# Fitting a nanobody to the helices of an RsbRD domain

A helical surface that mixes oily side chains with polar and charged ones sets a binder two tasks: cover the hydrophobic patches, and compensate any polar group that loses its water. Our target, an RsbT co-antagonist protein RsbRD N-terminal domain-containing protein from Chlorobiaceae, has such a surface.

Target sequence: MNREIVQLIREKRQIVLDQWKGYVLSLFPSAMKSATPIAQAIEHGLGDVLDSFETTPEKRTAALSGVIRILAVQSFSPSKSMSVFFALRSILREIGGSGKRQIKQKHWDEFQTSMEQLTLEAFDSYMVHREKIYQLKVDESLRQSFMTRRGTRA

Starting nanobody: EVQLVESGGGLVQPGGSLRLSCAASGFPDFRFLVIGWVRRAPGKGEELVAYIFINTGKTDYADSVKGRFTISADISKNTAYLQMNSLRVEDTAVYYCAKLLGYSKLEFDHWGQGTLVTVSS

Predicted structure:
């Protein structure tokens, strides 16, 4: 991750986190209050992702999985779930473009490449969690079908 | 240069309808904007009547307009709309399109020029 963008995140962490959480909560079909258990889990997960940009790939993967697990069980589309990472880019460009701090375009270009890679990792994680959900549904359907067949006559 | 341009204001009788438009230009990505409509009536302060998270379509409304006004957007045209139905005399105001600074606070960093809506019998 580009060092200039990481420094921006460090300096503006709470503002970035608040805006990023606000976007994610806007994906839900009804107004979601920040005090709900899901909203608190989202906030913690997004914070872990922000903090992971200075850490190992393993810690970044774990942080992504924490957020993506919550998103994968929701009713909104996969593309809306992945848009979470595009929103972060937009939020950072606005915050980094306001005030007197000017970040050169080359740093934004490097950040864009990093965000594309992060989004691909998030998509892989998303598919893992969706497959688990589908397998649970299949297992429950088989269980119900087996119970029905036990009661059948000739 | 970023720009918000309102249109569609005018004179209408009580119970009538108007549709306001807000054309956005110069923003890095219209899809990730939060666009709101703020009105200022004579002798009253500013009121945020509606806002929309463009990419998600999520909306919210002031109680004073809920059920009568609908905010929407057309991403292909970089334009947000405010459909105002069942208009009342107290809806008379200058309506401004504004970009909210972010997703969690109702702060504005860009404003249009305003468009006058007059509702009179």
């Amino acid at each position: 991750m580009n060092r200039e963008i990481v420094q921006l995140i460090r300096e503006k962490r709470q503002i970035v986190l608040d805006q990023w959480k606000g976007y994610v909560l806007s994906l839900f079909p009804s107004a979601m209050k920040s005090a709900t258990p899901i909203a608190q889990a989202i906030e913690h997960g997004l914070g872990d992702v922000l903090d992971s940009f200075e850490t190992t790939p393993e810690k970044r993967t774990a942080a992504l999985s924490g957020v993506i697990r919550i998103l994968a069980v929701q009713s909104f589309s996969p593309s809306k779930s992945m848009s979470v990472f595009f929103a972060l880019r937009s939020i950072l460009r606005e915050i980094g473009g306001s005030g007197k701090r000017q970040i050169k375009q080359k740093h934004w270009d490097e950040f864009q490449t990093s965000m594309e890679q992060l989004t691909l990792e998030a998509f892989d994680s998303y598919m893992v969690h969706r497959e688990k959900i589908y397998q649970l549904k299949v297992d429950e359907s088989l269980r119900q079908s087996f119970m029905t067949r036990r009661g059948t006559r000739a | 240069e970023v720009q918000l341009v309102e249109s569609g204001g005018g004179l209408v009788q009580p119970g009538g309808s108007l549709r306001l438009s807000c054309a956005a230009s110069g923003f890095p990505d219209f899809r990730f904007l939060v666009i709101g409509w703020v009105r200022r009536a004579p002798g009253k302060g500013e009121e945020l009547v509606a806002y929309i998270f463009i990419n998600t379509g999520k909306t919210d409304y002031a109680d004073s307009v809920k059920g009568r006004f609908t905010i929407s957007a057309d991403i292909s045209k970089n334009t947000a709309y405010l459909q105002m139905n069942s208009l009342r005399v107290e809806d008379t105001a200058v309506y401004y399109c504004a970009k909210l600074l972010g997703y969690s606070k109702l702060e504005f960093d860009h404003w249009g020029q305003g468009t006058l809506v007059t509702v009179s019998s």

All structures and binding outcomes here are computed, not measured. Each variant is compared with the working design, meaning the best so far. Numbering runs sequentially along each chain rather than following an antibody scheme.

## 1. G102→M

Q: Does G102→M, in the binder's CDR3 loop, bring about stronger binding than the starting design's?

A: No, predicted binding weakens sharply. G102 only grazes target Q19, and the methionine variant has no reliable pose. The loop may need something small here.

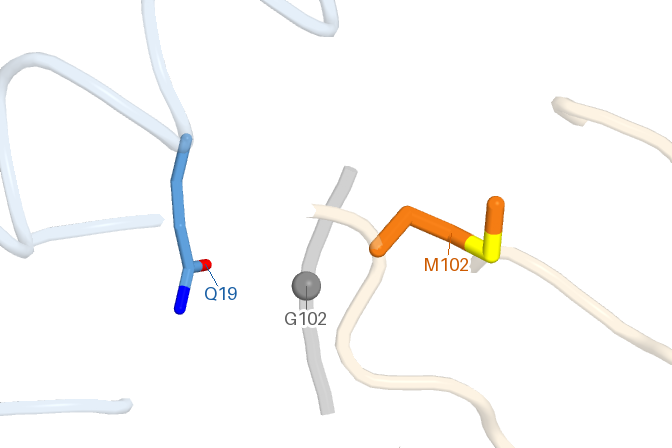
G102→M overlaid on the earlier pose, with the old residue in gray, the new in orange and target Q19 in blue. Each close-up shows one of several predicted models, with close polar atoms joined by dashes; the text goes by what most predictions agree on, which may be fewer bonds.

## 2. S104→N

Q: Might the S104→N design be expected to bind more poorly?

A: Yes, much poorer binding is expected. This CDR3 serine lightly touches target D18, while asparagine leaves the binder's placement uncertain. Both are polar, so size or geometry may be the difficulty.

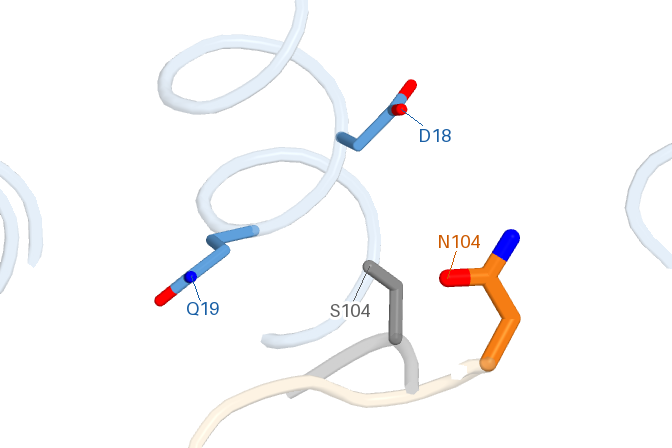
S104→N overlaid on the earlier pose, beside target D18 and Q19.

## 3. N55→D

Q: Would N55→D, in CDR2, hurt how this binder sticks?

A: Yes, it's predicted to hurt badly. N55 hydrogen-bonds to target Y23 and has a backbone hydrogen bond to target K80. Aspartate yields no dependable pose, perhaps because it replaces a hydrogen-bond donor with a negative charge that is costly to bury.

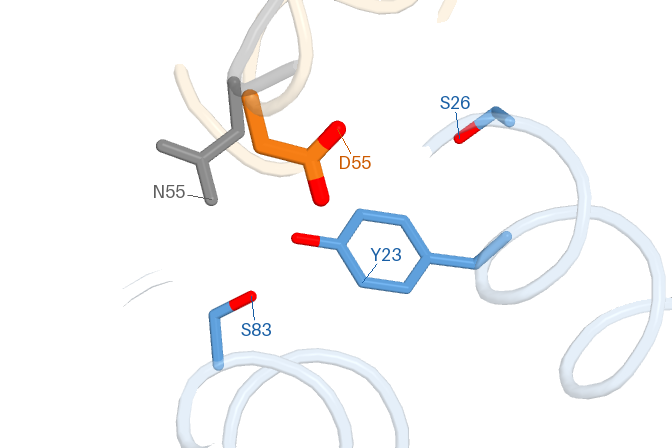
N55→D overlaid on the earlier pose, with target Y23, S26 and S83.

## 4. F32→L

Q: Is the F32→L design a weaker or stronger partner?

A: Far weaker, by prediction. F32, in CDR1, rests against target Y23, F86, A87 and S90. With leucine, no convincing complex emerges. Though hydrophobic, it probably cannot cover this patch as the broad ring does.

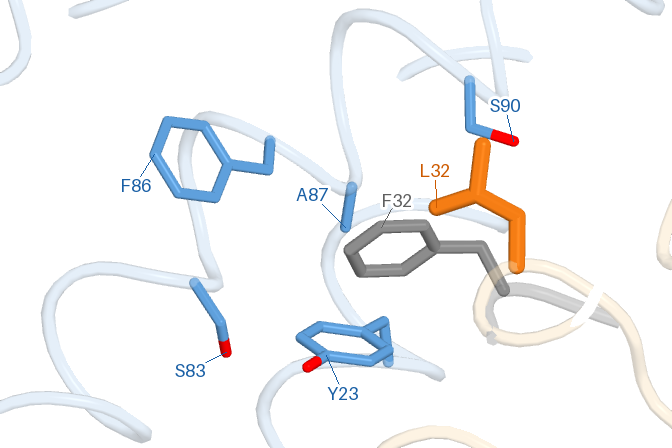
F32→L overlaid on the earlier pose, among target Y23, F86, A87 and S90.

## 5. Y103→W

Q: Is Y103→W likely to be harmful to binding?

A: Yes, harm is predicted. This CDR3 tyrosine lies against target G22, Y23 and I91. The tryptophan variant cannot be placed with confidence, and its larger ring may fit that surface less well.

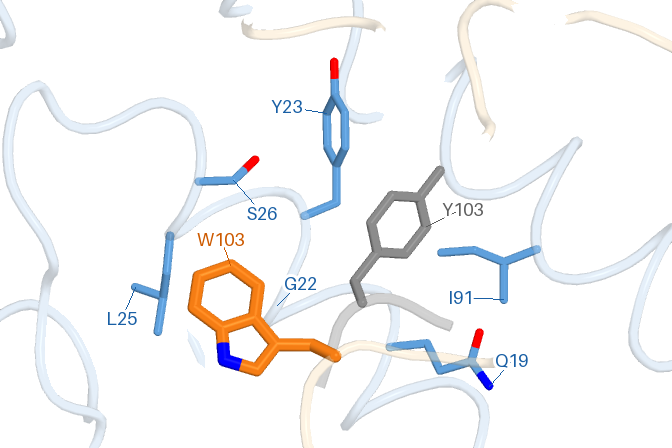
Y103→W overlaid on the earlier pose, near target G22, Y23 and I91.

## 6. K99→N

Q: If the K99→N design were built, would it beat the working design?

A: Probably not; it is predicted to fall far short. K99, in CDR3, forms a salt bridge with target E94. Short, neutral asparagine cannot reproduce that pairing, which may explain why no clear pose appears.

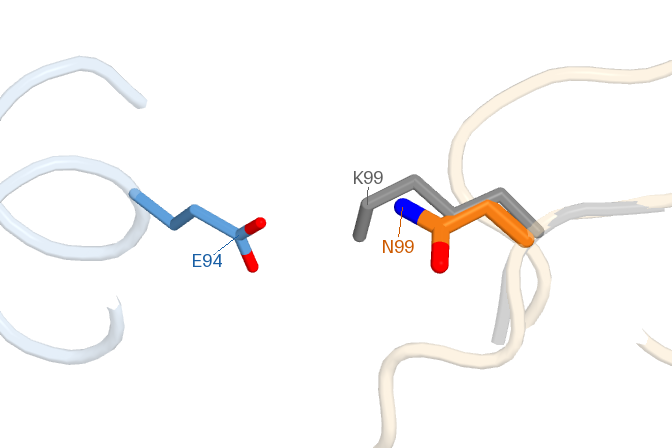
K99→N overlaid on the earlier pose, with target E94.

## 7. F53→Y

Q: Does F53→Y produce stronger binding?

A: No, modelled binding drops steeply. F53, in CDR2, leans on target S26, whereas the tyrosine variant has no trustworthy pose. The added hydroxyl may lack room or a hydrogen-bond partner.

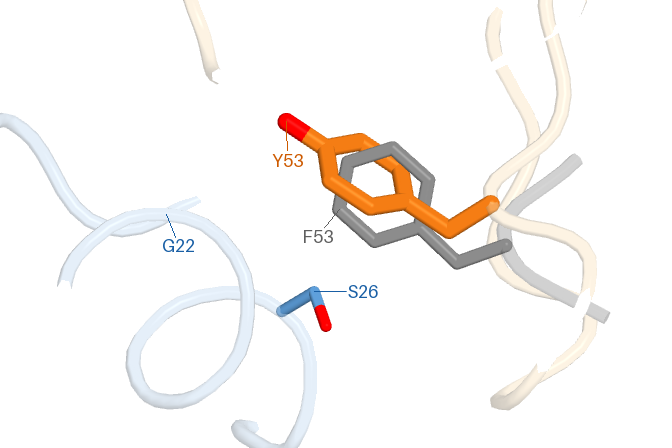
F53→Y with target G22 and S26.

## 8. L101→N

Q: Should we expect poorer binding from L101→N?

A: Yes, far poorer binding is expected. This CDR3 leucine only brushes target Q19, yet asparagine leaves the complex uncertain. So light a contact does not explain the loss.

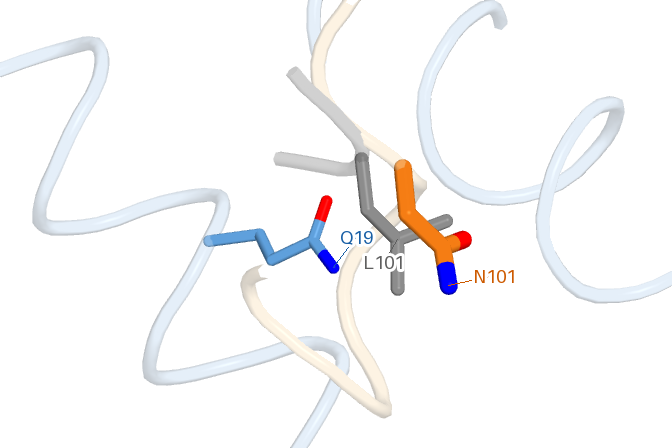
L101→N overlaid on the earlier pose, beside target Q19.

## 9. L101→A

Q: Would L101→A hurt the binder's grip?

A: Yes, it's predicted to hurt severely. Leucine's glancing contact with target Q19 again gives way to an unreliable pose. Since a polar and a small nonpolar replacement both fare badly, leucine's hydrophobic bulk may support the loop. The starting nanobody remains the working design.

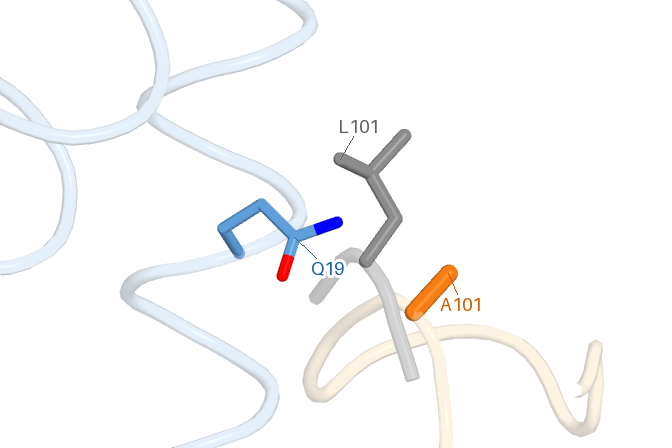
L101→A beside target Q19.

## 10. N55→R

Q: Does N55→R make a weaker or stronger partner?

A: Stronger, the prediction suggests, and R55 joins the working design. Asparagine's bonds to target Y23 and K80 give way to hydrogen bonds with the backbone and side chain of target S79. Arginine's reach and donor groups, both missing in aspartate, may account for this.

Elsewhere, binder T56 and Y103 gain backbone hydrogen bonds to target K80 and Q19 respectively, and binder S104 settles against Q19.

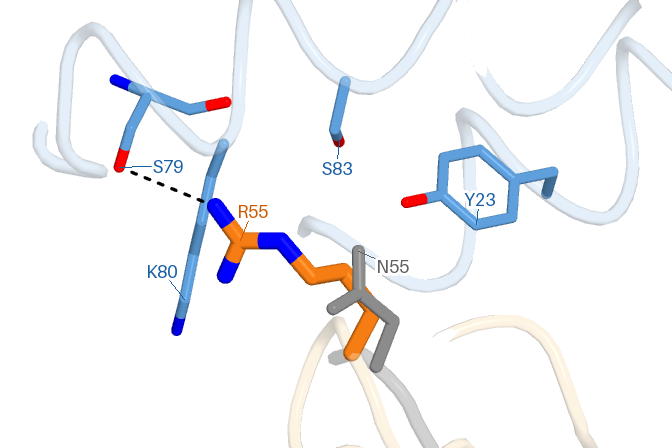
N55→R with target Y23, S79, K80 and S83.

## 11. S104→L

Q: Is S104→L likely to harm binding?

A: Yes, considerable harm is predicted. S104 now nestles against target D18 and Q19, and leucine gives no credible pose. As with asparagine, a larger side chain may crowd this polar spot.

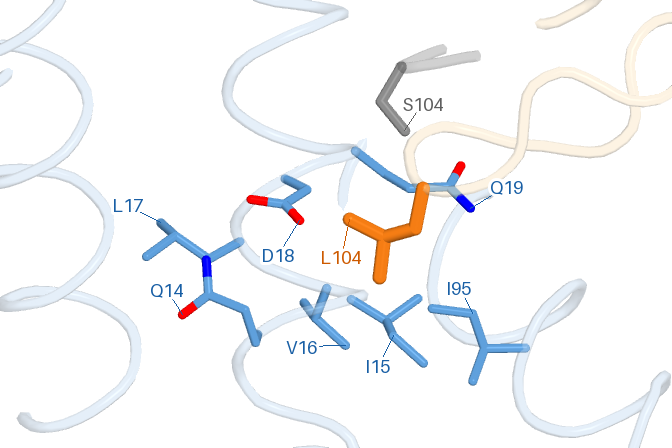
S104→L overlaid on the earlier pose, near target I15, D18 and Q19.

## 12. S104→P

Q: Once built, would the S104→P design outdo the working design?

A: Probably not; it is expected to trail far behind. Serine's fit against target D18 and Q19 is replaced by an uncertain placement. Proline removes both the hydroxyl and the backbone NH and constrains the loop, any of which could matter.

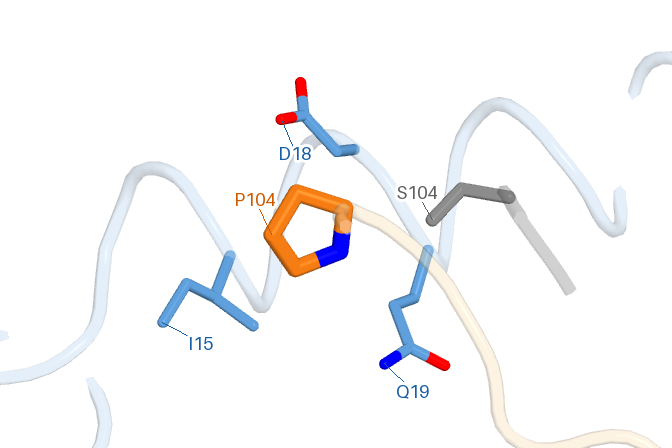
S104→P overlaid on the earlier pose, with target I15, D18 and Q19.

## 13. G102→S

Q: Does G102→S strengthen binding over the working design?

A: Yes, much stronger binding is predicted, and S102 is carried forward with R55. In the R55 design, G102 makes a backbone hydrogen bond to target E94. Serine instead skims target I15 and D18, and the pose shifts.

Binder P28 now meets target R93 and E94, and binder F53 reaches target G22. Meanwhile, binder F32 leaves target S83, and binder T56 loses backbone-mediated bonds to target S26 and K80. The gain probably reflects this repositioning more than serine's own faint contacts.

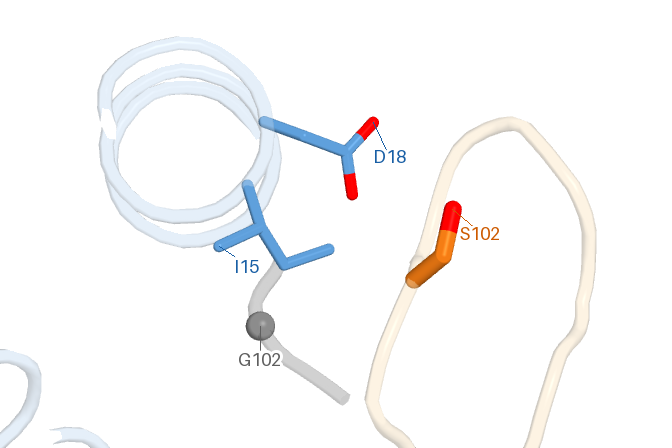
G102→S near target I15 and D18, with the old binder laid onto the new pose.

## 14. S102→F

Q: Might S102→F be expected to weaken binding?

A: Yes, much weaker binding is expected. Serine's light touch on target I15 and D18 disappears, and phenylalanine finds no consistent contact. The pose shifts, separating binder P28 from target R93. Binder D109 also moves away from the like-charged target E94, but any relief seems insufficient. Together with methionine, this suggests that position 102 tolerates little bulk.

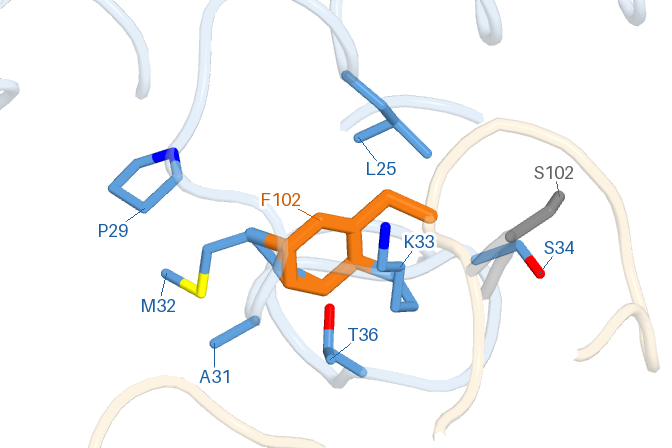
S102→F with target L25, P29, M32 and K33, the old binder laid onto the new pose.

## 15. P28→Y

Q: Is the P28→Y design a weaker or stronger partner?

A: Stronger, as modelled, so Y28 is kept. This CDR1 proline contacts target R93 and E94. Tyrosine retains both, extends to target S90 and adds a backbone hydrogen bond to E94. Its broad ring and freer backbone plausibly suit this helix.

Binder K99 loses its packing and salt bridge with E94, while binder D109 no longer sits near that like charge.

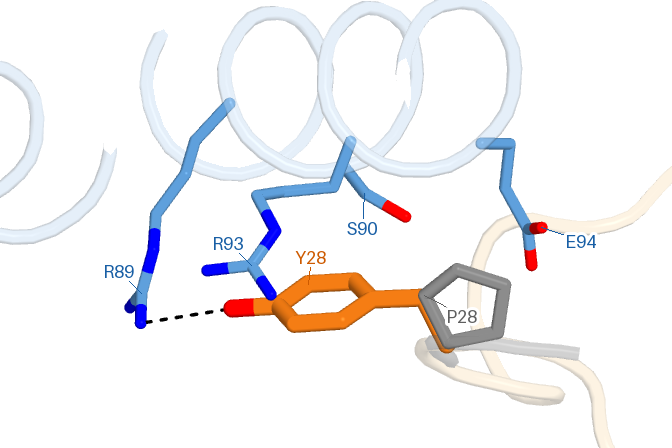
P28→Y with target R89, S90, R93 and E94.

## What this target wants

The best design combines N55→R, G102→S and P28→Y. It has a confidently modelled interface and is predicted to bind far better than the start.

Its sequence: EVQLVESGGGLVQPGGSLRLSCAASGFYDFRFLVIGWVRRAPGKGEELVAYIFIRTGKTDYADSVKGRFTISADISKNTAYLQMNSLRVEDTAVYYCAKLLSYSKLEFDHWGQGTLVTVSS

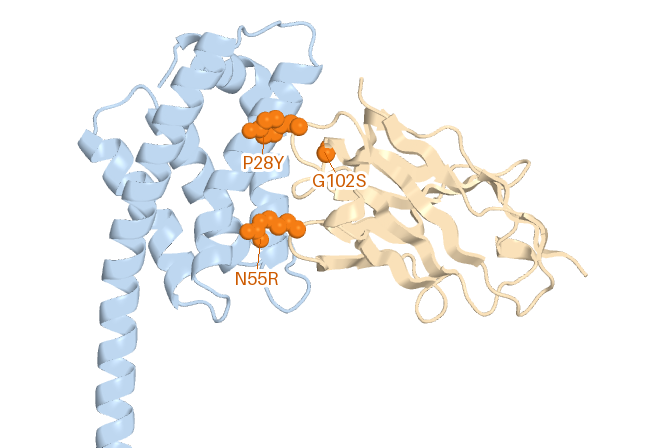
The final complex, with the target pale blue, the binder pale orange and mutated side chains Y28, R55 and S102 as orange spheres.

The predictions favor aromatic rings against the target's helices. Binder F32 covers target Y23, F86, A87 and S90, while binder Y28 covers target S90, R93 and E94. Binder F53 and Y103 both meet target G22. Ring identity seems to matter, since even conservative mutations at 32, 53 and 103 lose ground.

Around these rings, the predictions favor hydrogen bonding. Binder T56 bonds to target S26, binder K58 to the backbone of target F28 and P29, and binder S104 to target D18. Leucine is preferred at binder 101, where it ends up against target I15 with a backbone bond to Q19. Arginine is preferred at binder 55, although in the final pose it rests on target Y23 rather than bonding to S79.

On the binder, the predictions favor serine at 102 and 104, and argue against bulk at either, proline at 104 and aspartate at 55. Replacing K99 with asparagine is costly in the starting design, yet the best design does without its salt bridge, so a contact's value appears to depend on the interface around it.